Student: The target is a four helix bundle protein from Bacteroidota: MQNFKELHIWQESMELVKEIYIITSAYPEAEKFGLVQQMRRAAVSIPSNIAEGAGRNSLLEFKRFLTISISSSNELETQLGISEMMDFIEEDVSKELQHKINILRKRVYSFIKAIDHSTNTISKT

The starting nanobody, numbered sequentially along its chain, is: QVQLQESGGGLVQAGGSLRLSCTVSGRTPGSDALGWFRQAAGKGREFVAAMYVGSDLSYHTDSVKGRFTISKDSAKNTMYLQMNSLKPEDTAVYYCAHRGRYTGRLSRADGYNWGQGTQVTVSS

Predicted complex (target, then binder):
């Protein structure tokens, strides 16, 4: 994939970043350099690694960066759970964002599977 | 600084529908919240629903979930509360509310500024 901006996984992860910035702007000032900073970093890492991987000349390198994006999504989901426990956001808000992360993660896994099928098929021929 | 003007209240029969509007003047960054509170005669202010200005993320109190829907039209700087399947216990003055950058959940009353209110009366 040469143009990362056309990837649905990139587009959806960019929208997720926007929503994380929106909700974390309402967090307590004491969290500015704590949970807020951590959540924004984890959220930004998702589309950043998709774009980095798409710029590589190797499908194996692309897969490696997509795996980093998945790891960042797990970190962000954990931080949403913490946000809910601390009453920074409602359970309904947290659940909606976790649902979006789950959908995004499934699409990234499907993309990785497509890469695996492509490389595996080439090897067997 | 942010000015709020409610409209759309009135008298409606039980089971009916009504749409409240709130025109919002002034700067509202995406992280601000817009919402609705209500106050029945002899009772305190009750949270109804709210949403973030820059997102469709929203929260509705349990007693209105499935019946009321908060929404916005950013082009018109207008927020709506669609109220369906109205019950006599929904009778109240409904207040449009705005919260700037403030800590906490959408449903926290602290930090909301609210308008003059519009009466909704649901007859049996």
């Amino acid at each position: 994939m040469q143009n990362f901006k056309e990837l649905h996984i990139w587009q959806e992860s960019m929208e997720l970043v926007k929503e994380i910035y929106i909700i974390t702007s309402a967090y307590p000032e004491a969290e500015k350099f704590g949970l807020v900073q951590q959540m924004r970093r984890a959220a930004v890492s998702i589309p950043s690694n998709i774009a980095e991987g798409a710029g590589r000349n190797s499908l194996l390198e692309f897969k490696r960066f997509l795996t980093i994006s998945i790891s960042s999504s797990n970190e962000l989901e954990t931080q949403l759970g913490i946000s809910e426990m601390m009453d920074f956001i409602e359970e309904d808000v947290s659940k909606e964002l976790q649902h979006k992360i789950n959908i995004l993660r499934k699409r990234v896994y499907s993309f990785i599977k497509a890469i695996d099928h492509s490389t595996n098929t080439i090897s067997k021929t | 600084q942010v000015q709020l003007q409610e409209s759309g209240g009135g008298l409606v029969q039980a089971g009916g529908s009504l749409r409240l509007s709130c025109t919002v003047s002034g700067r509202t960054p995406g992280s601000d919240a817009l919402g609705w509170f209500r106050q029945a005669a002899g009772k305190g202010r009750e949270f109804v629903a709210a949403m973030y200005v820059g997102s469709d993320l929203s929260y509705h109190t349990d007693s209105v979930k499935g019946r009321f829907t908060i929404s916005k039209d950013s082009a018109k700087n207008t927020m709506y509360l669609q109220m369906n399947s109205l019950k006599p216990e929904d009778t109240a003055v409904y207040y449009c509310a705005h919260r700037g950058r403030y800590t906490g959940r959408l449903s926290r009353a602290d930090g909301y500024n609210w308008g003059q209110g519009t009466q909704v009366t649901v007859s049996s």

All structures and binding effects here come from computer prediction, with nothing measured in a laboratory.

The first swap is G30D in CDR1, where Gly30 only grazes the target's Ile22. Does predicted binding go up, down or stay flat?

Tutor: Up. Asp30 rests against Ile22, probably because a side chain reaches helix surface that glycine cannot. This mutant becomes the reference, the design to beat.

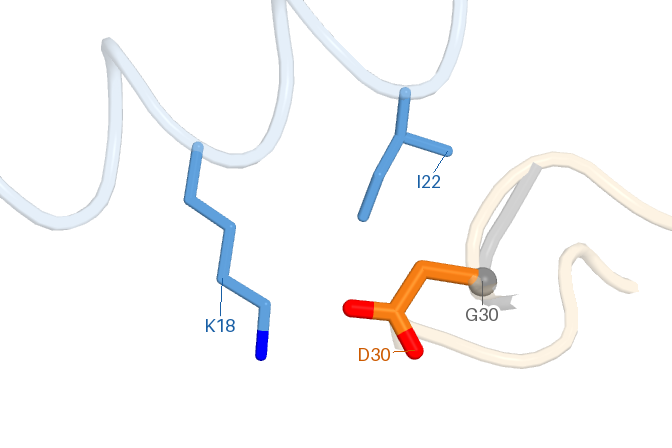
G30D near the target's Lys18 and Ile22, with the old residue gray, the new one orange and target residues blue. Only one of the repeated predictions is pictured each time, with dashes for its possible hydrogen bonds; the discussion ignores those that don't recur across predictions.

Student: Ser107 in CDR3 hydrogen-bonds to the target's Glu90 through both backbone and side chain. Would you expect S107N to loosen the hold?

Tutor: Yes, the modelled hold loosens. Asn107 keeps only the backbone bond, although the binder's Leu106 now leans on Glu90. Serine's short hydroxyl seems better placed for that carboxylate than a longer amide.

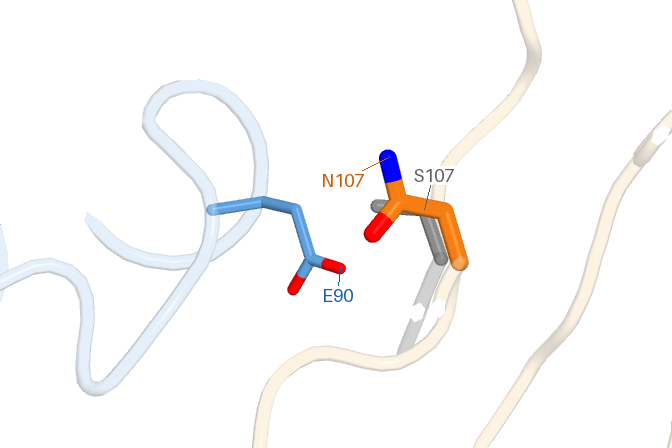
S107N beside the target's Glu90.

Student: Thr103 in CDR3 just brushes the target's Ala26. Is T103V deleterious?

Tutor: No, it is predicted to be about neutral. The similarly shaped valine brushes Ala26 too, suggesting that the hydroxyl matters little. The reference keeps threonine.

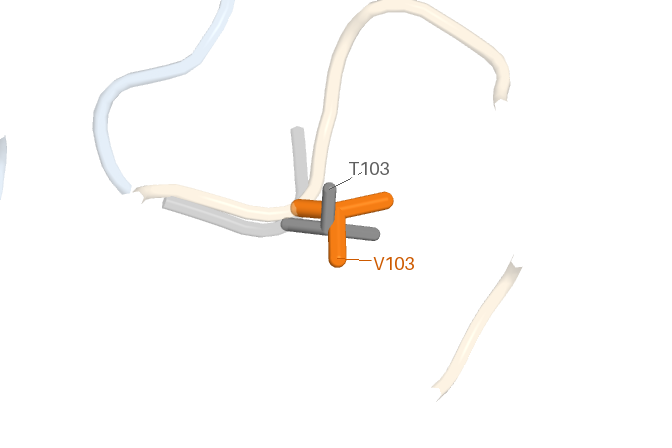
T103V, with no target residue near enough to show.

Student: Next door, Gly104 makes a backbone-to-backbone hydrogen bond with the target's Ala26. Should I prioritize G104L?

Tutor: No, predicted binding falls. Leu104 meets the target's Tyr27, Pro28 and Phe88, and the binder's Leu106 settles against Glu90, but the bond to Ala26 disappears. A side chain here may disturb the close fit of CDR3.

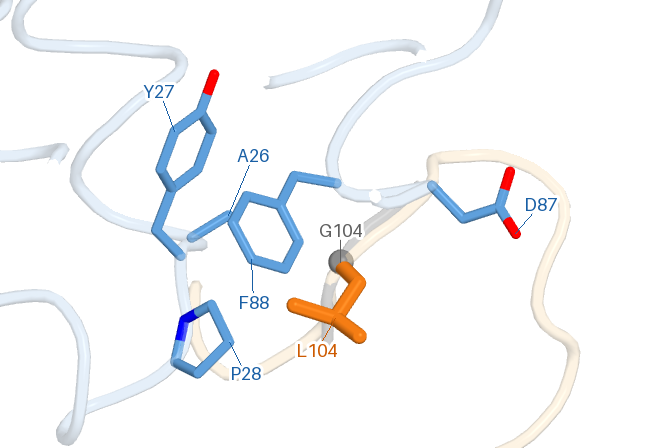
G104L among the target's Ala26, Tyr27, Pro28, Asp87 and Phe88.

Student: Is G104A, at that same backbone-bonded glycine, likely to gain or lose affinity?

Tutor: Likely to lose it. Ala104 preserves the Ala26 bond and touches the target's Phe88, yet the binder's Arg105 loses contact with the target's Ile89. Both replacements suggest that the loop needs glycine's smallness or backbone freedom, so Gly104 stays.

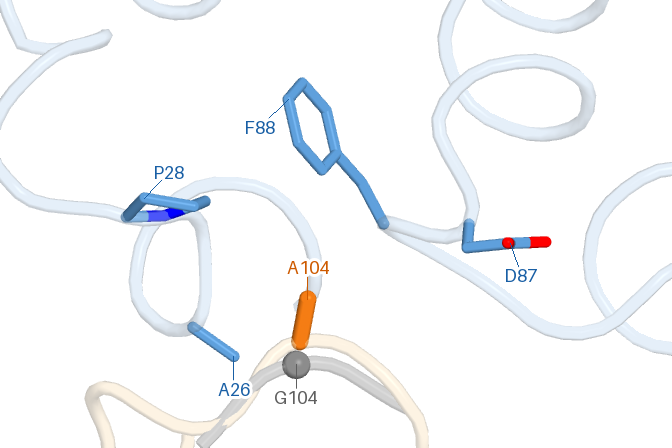
G104A with the target's Ala26, Pro28, Asp87 and Phe88.

Student: Ser31 in CDR1 lies against the target's Ile22. Up, down or flat for S31F?

Tutor: Up, by prediction. Phe31 has no lasting contact with the target, so the contacts don't explain the gain. The reference now carries G30D and S31F.

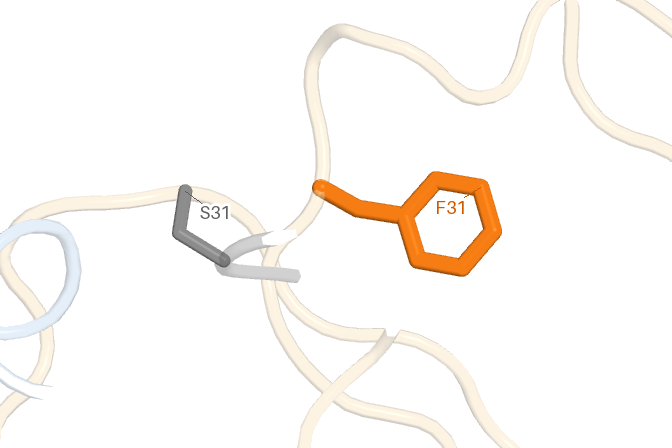
S31F, with the old binder overlaid on the new pose and no target residue close enough to draw.

Student: Neither Pro29 nor Ala33 in CDR1 consistently touches the target. Would P29G together with A33T loosen the hold?

Tutor: Yes, the predicted hold is far looser. Both positions remain off the target, while the binder's Phe31 now meets the target's Ile22. Losing a rigid proline or adding a branched threonine could reshape CDR1, but the two effects can't be separated.

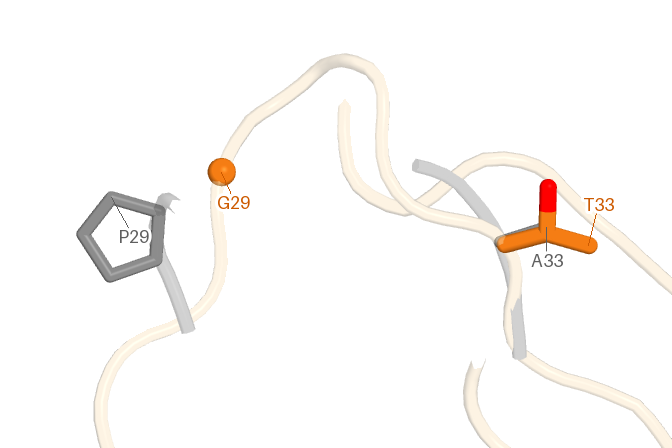
P29G and A33T, with the old binder overlaid on the new pose and no target residue within range.

Student: Tyr59 in CDR2 rests on the target's Glu90 and Asp92. Tyr102 in CDR3 lies along the target's Pro28 and Glu29, with a backbone bond to Ser25. Is Y59D plus Y102R deleterious?

Tutor: Yes, severely so in the prediction. Arg102 forms a salt bridge with Glu29 but gives up the Pro28 contact and Ser25 bond. Asp59 still touches Glu90, bringing negative charge close to it and Asp92. Hydrogen bonds from the binder's Ser55 to the target's Glu19, and from its Ser107 to Glu90, also go. Repulsion and lost aromatic surface are both plausible causes, and neither swap can be blamed alone.

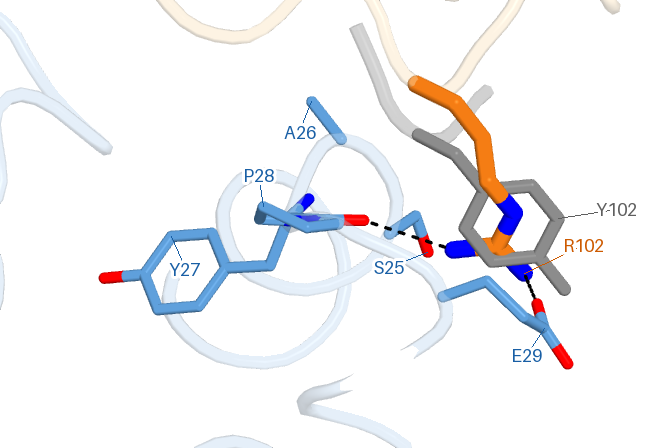
Y102R beside the target's stretch from Ser25 to Glu29.

Student: Leu57 in CDR2 nestles against the target's Glu19, Glu96 and Leu97. Should I prioritize L57A?

Tutor: No, predicted binding falls sharply, and the complex is too uncertain to read contacts from. Leucine probably fills a space between helices, against Leu97 and the carbon stems of the glutamates, that a methyl group cannot.

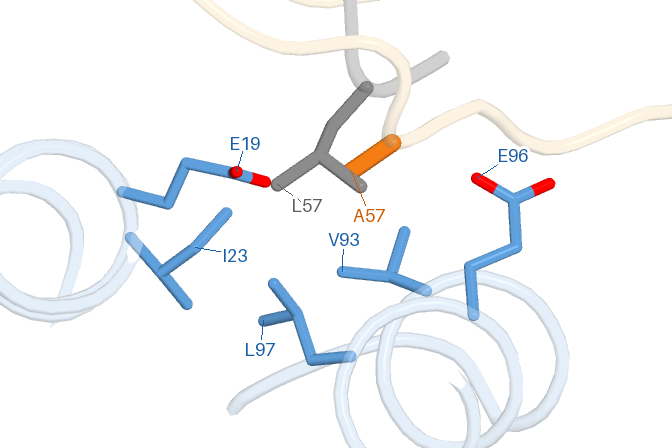
L57A near the target's Glu19, Ile23, Val93, Glu96 and Leu97.

Student: Back to Tyr59, lying on the target's Glu90 and Asp92. Is Y59R likely to gain or lose affinity?

Tutor: Likely to lose a great deal. Arg59 touches both residues and forms a salt bridge with Asp92. Complementary charge apparently cannot replace the broad, rigid ring.

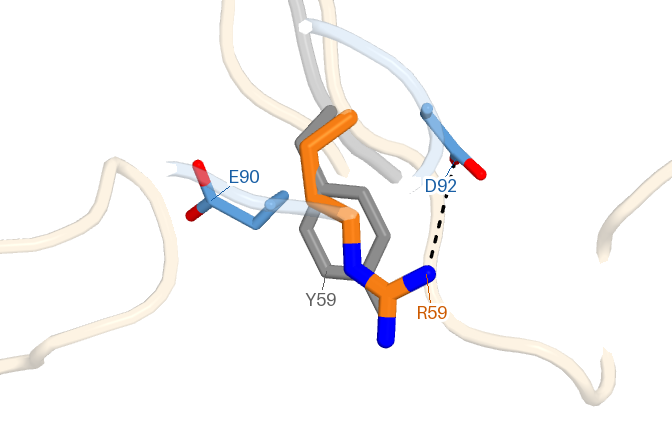
Y59R against the target's Glu90 and Asp92.

Student: Tyr52 in CDR2 covers the target's Ile22, Ile23 and Val93. Up, down or flat for Y52W?

Tutor: Far down, as computed. Trp52 keeps both isoleucines and reaches the target's Ala26, but loses Val93. This hydrophobic patch suits an aromatic ring, yet the larger indole may not seat properly.

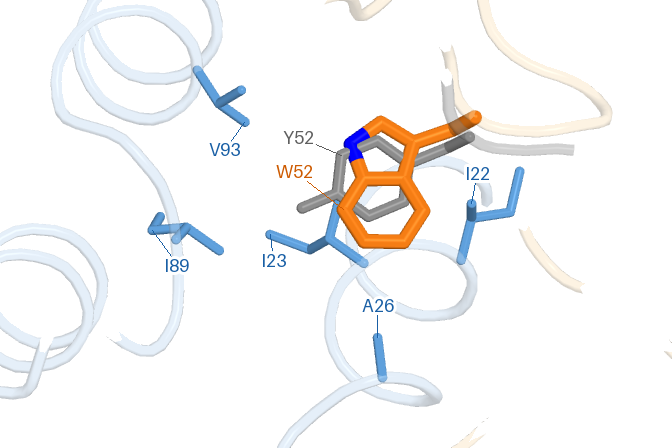
Y52W with the target's Ile22, Ile23, Ala26, Ile89 and Val93.

Student: Would L57S, replacing the leucine against the target's Glu19, Glu96 and Leu97, loosen the hold?

Tutor: Yes, the expected hold is much weaker, again with no trustworthy placement of the binder. Alanine and serine both remove hydrophobic bulk, which is probably what this site needs.

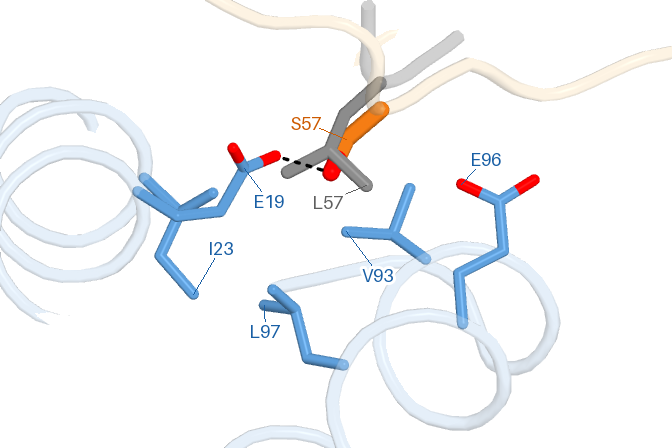
L57S near the target's Glu19, Ile23, Val93, Glu96 and Leu97.

Student: Leu106 in CDR3 hydrogen-bonds to the target's Glu90 through its backbone. Is L106R deleterious?

Tutor: Yes, it is predicted to be highly deleterious. Arg106 makes no stable target contact. The binder also loses Gly104's bond to Ala26, Arg105's contact with Glu90 and Ser107's backbone bond to Glu90. Leucine may brace the loop, so its side chain could matter even though its backbone does the bonding.

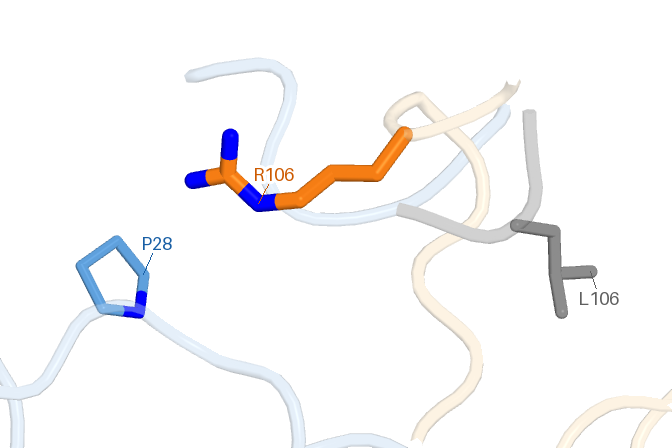
L106R near the target's Pro28, with the old binder overlaid on the new pose.

Student: Arg105 in CDR3 lies along the target's Asp87, Ile89 and Glu90, with a salt bridge to Asp87 and a backbone bond to Phe88. Should I prioritize R105G combined with Y59N, at the tyrosine on Glu90 and Asp92?

Tutor: No, computed binding drops steeply. Gly105 only skims that target loop, without the salt bridge or backbone bond, and Asn59 keeps Glu90 but loses Asp92. Both swaps strip away contact, so their shares of the loss are unknown.

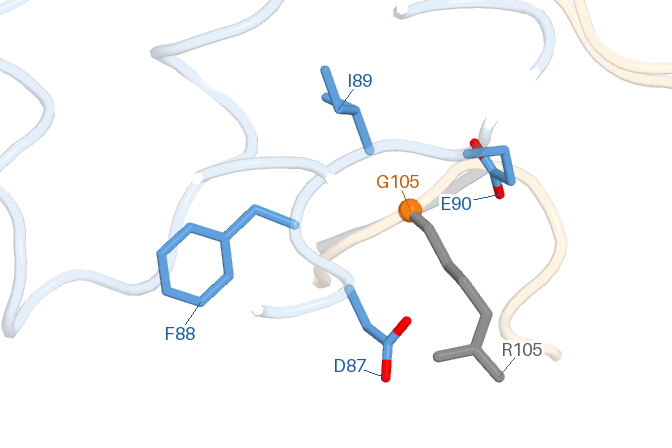
R105G alongside the target's Asp87, Phe88, Ile89 and Glu90.

Student: Is Y59K, at that same tyrosine over the target's Glu90 and Asp92, likely to gain or lose affinity?

Tutor: Likely to lose it, though less than with arginine. Lys59 touches both residues and pairs its charge with Asp92. Again the ring seems worth more than a salt bridge, perhaps because the binder's framework Lys65 already pairs with Asp92.

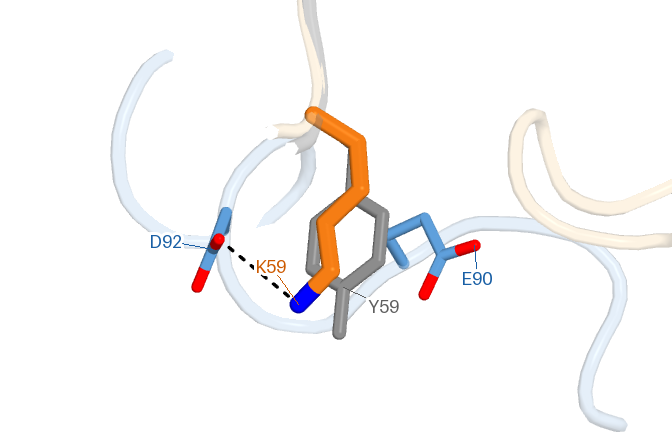
Y59K against the target's Glu90 and Asp92.

Student: Arg101 in CDR3 has only a glancing contact with the target's Ser25. Up, down or flat for R101N?

Tutor: Down, in the prediction. Asn101 sits clear of the target, while the binder's Thr103 now rests on the target's Ala26. These small shifts don't readily explain the loss, and Arg101 stays.

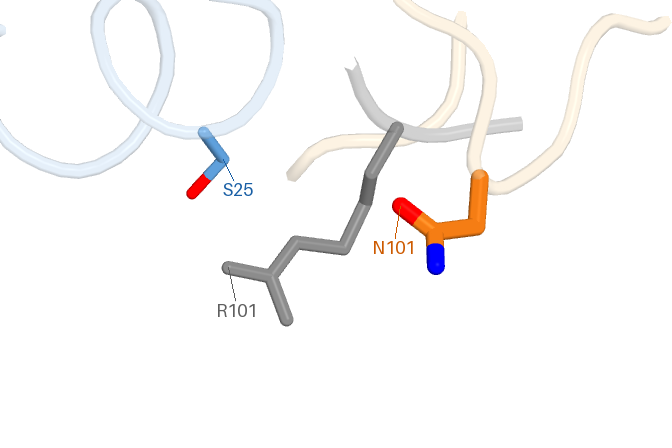
R101N near the target's Ser25.

Student: In CDR2, Ser55 hydrogen-bonds to the target's Glu19 and touches Ile22, while Ser58 grazes the target's Val93. Would S55T with S58A loosen the hold?

Tutor: No, the predicted hold tightens. Thr55 lies against Glu19 and Ile22 without the hydrogen bond, and Ala58 still only grazes Val93. Threonine's extra methyl may improve the fit, but neither swap appears alone, so the credit belongs to the pair. Both join the reference.

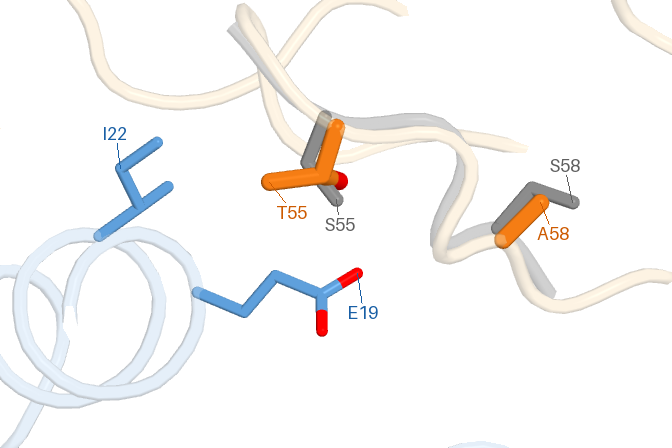
S55T and S58A, with the target's Glu19 and Ile22.

Student: Which design comes out best overall?

Tutor: This one, with G30D, S31F, S55T and S58A. It is predicted to bind far better than the start, with a confidently modelled interface. Its sequence is: QVQLQESGGGLVQAGGSLRLSCTVSGRTPDFDALGWFRQAAGKGREFVAAMYVGTDLAYHTDSVKGRFTISKDSAKNTMYLQMNSLKPEDTAVYYCAHRGRYTGRLSRADGYNWGQGTQVTVSS

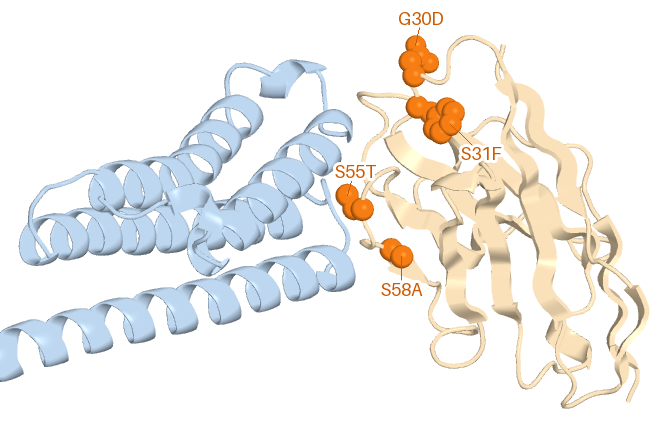
The whole final complex, with the target pale blue, the binder pale orange and side chains that differ from the start as orange spheres.

Student: What does this target want from a binder?

Tutor: On the target's helices, the predictions favor well-fitted hydrophobic side chains from CDR2: Tyr52 over Ile22, Ile23 and Val93, and leucine's bulk at 57 against Glu19, Glu96 and Leu97. Over the target's acidic Glu90 and Asp92, they favor the ring of Tyr59, with the binder's Lys65 supplying positive charge.

In CDR3 they favor a loop that presents its backbone for hydrogen bonding: Tyr102 to the target's Ser25, Thr103 and Gly104 to Ala26, Arg105 to Phe88, and Leu106 and Ser107 to Glu90. That argues for glycine at 104, leucine at 106 and a small hydroxyl at 107. Arg105 adds a salt bridge to the target's Asp87, although its replacement appears only alongside another swap.

The predicted gains come from binder positions around those core contacts: Asp30, Phe31, and Thr55 together with Ala58. The predictions disfavor shrinking Leu57, enlarging Tyr52 or Gly104, shortening Arg101 to asparagine, combining P29G with A33T, and trading Tyr59 or Leu106 for a positive charge, however acidic the nearby target surface looks.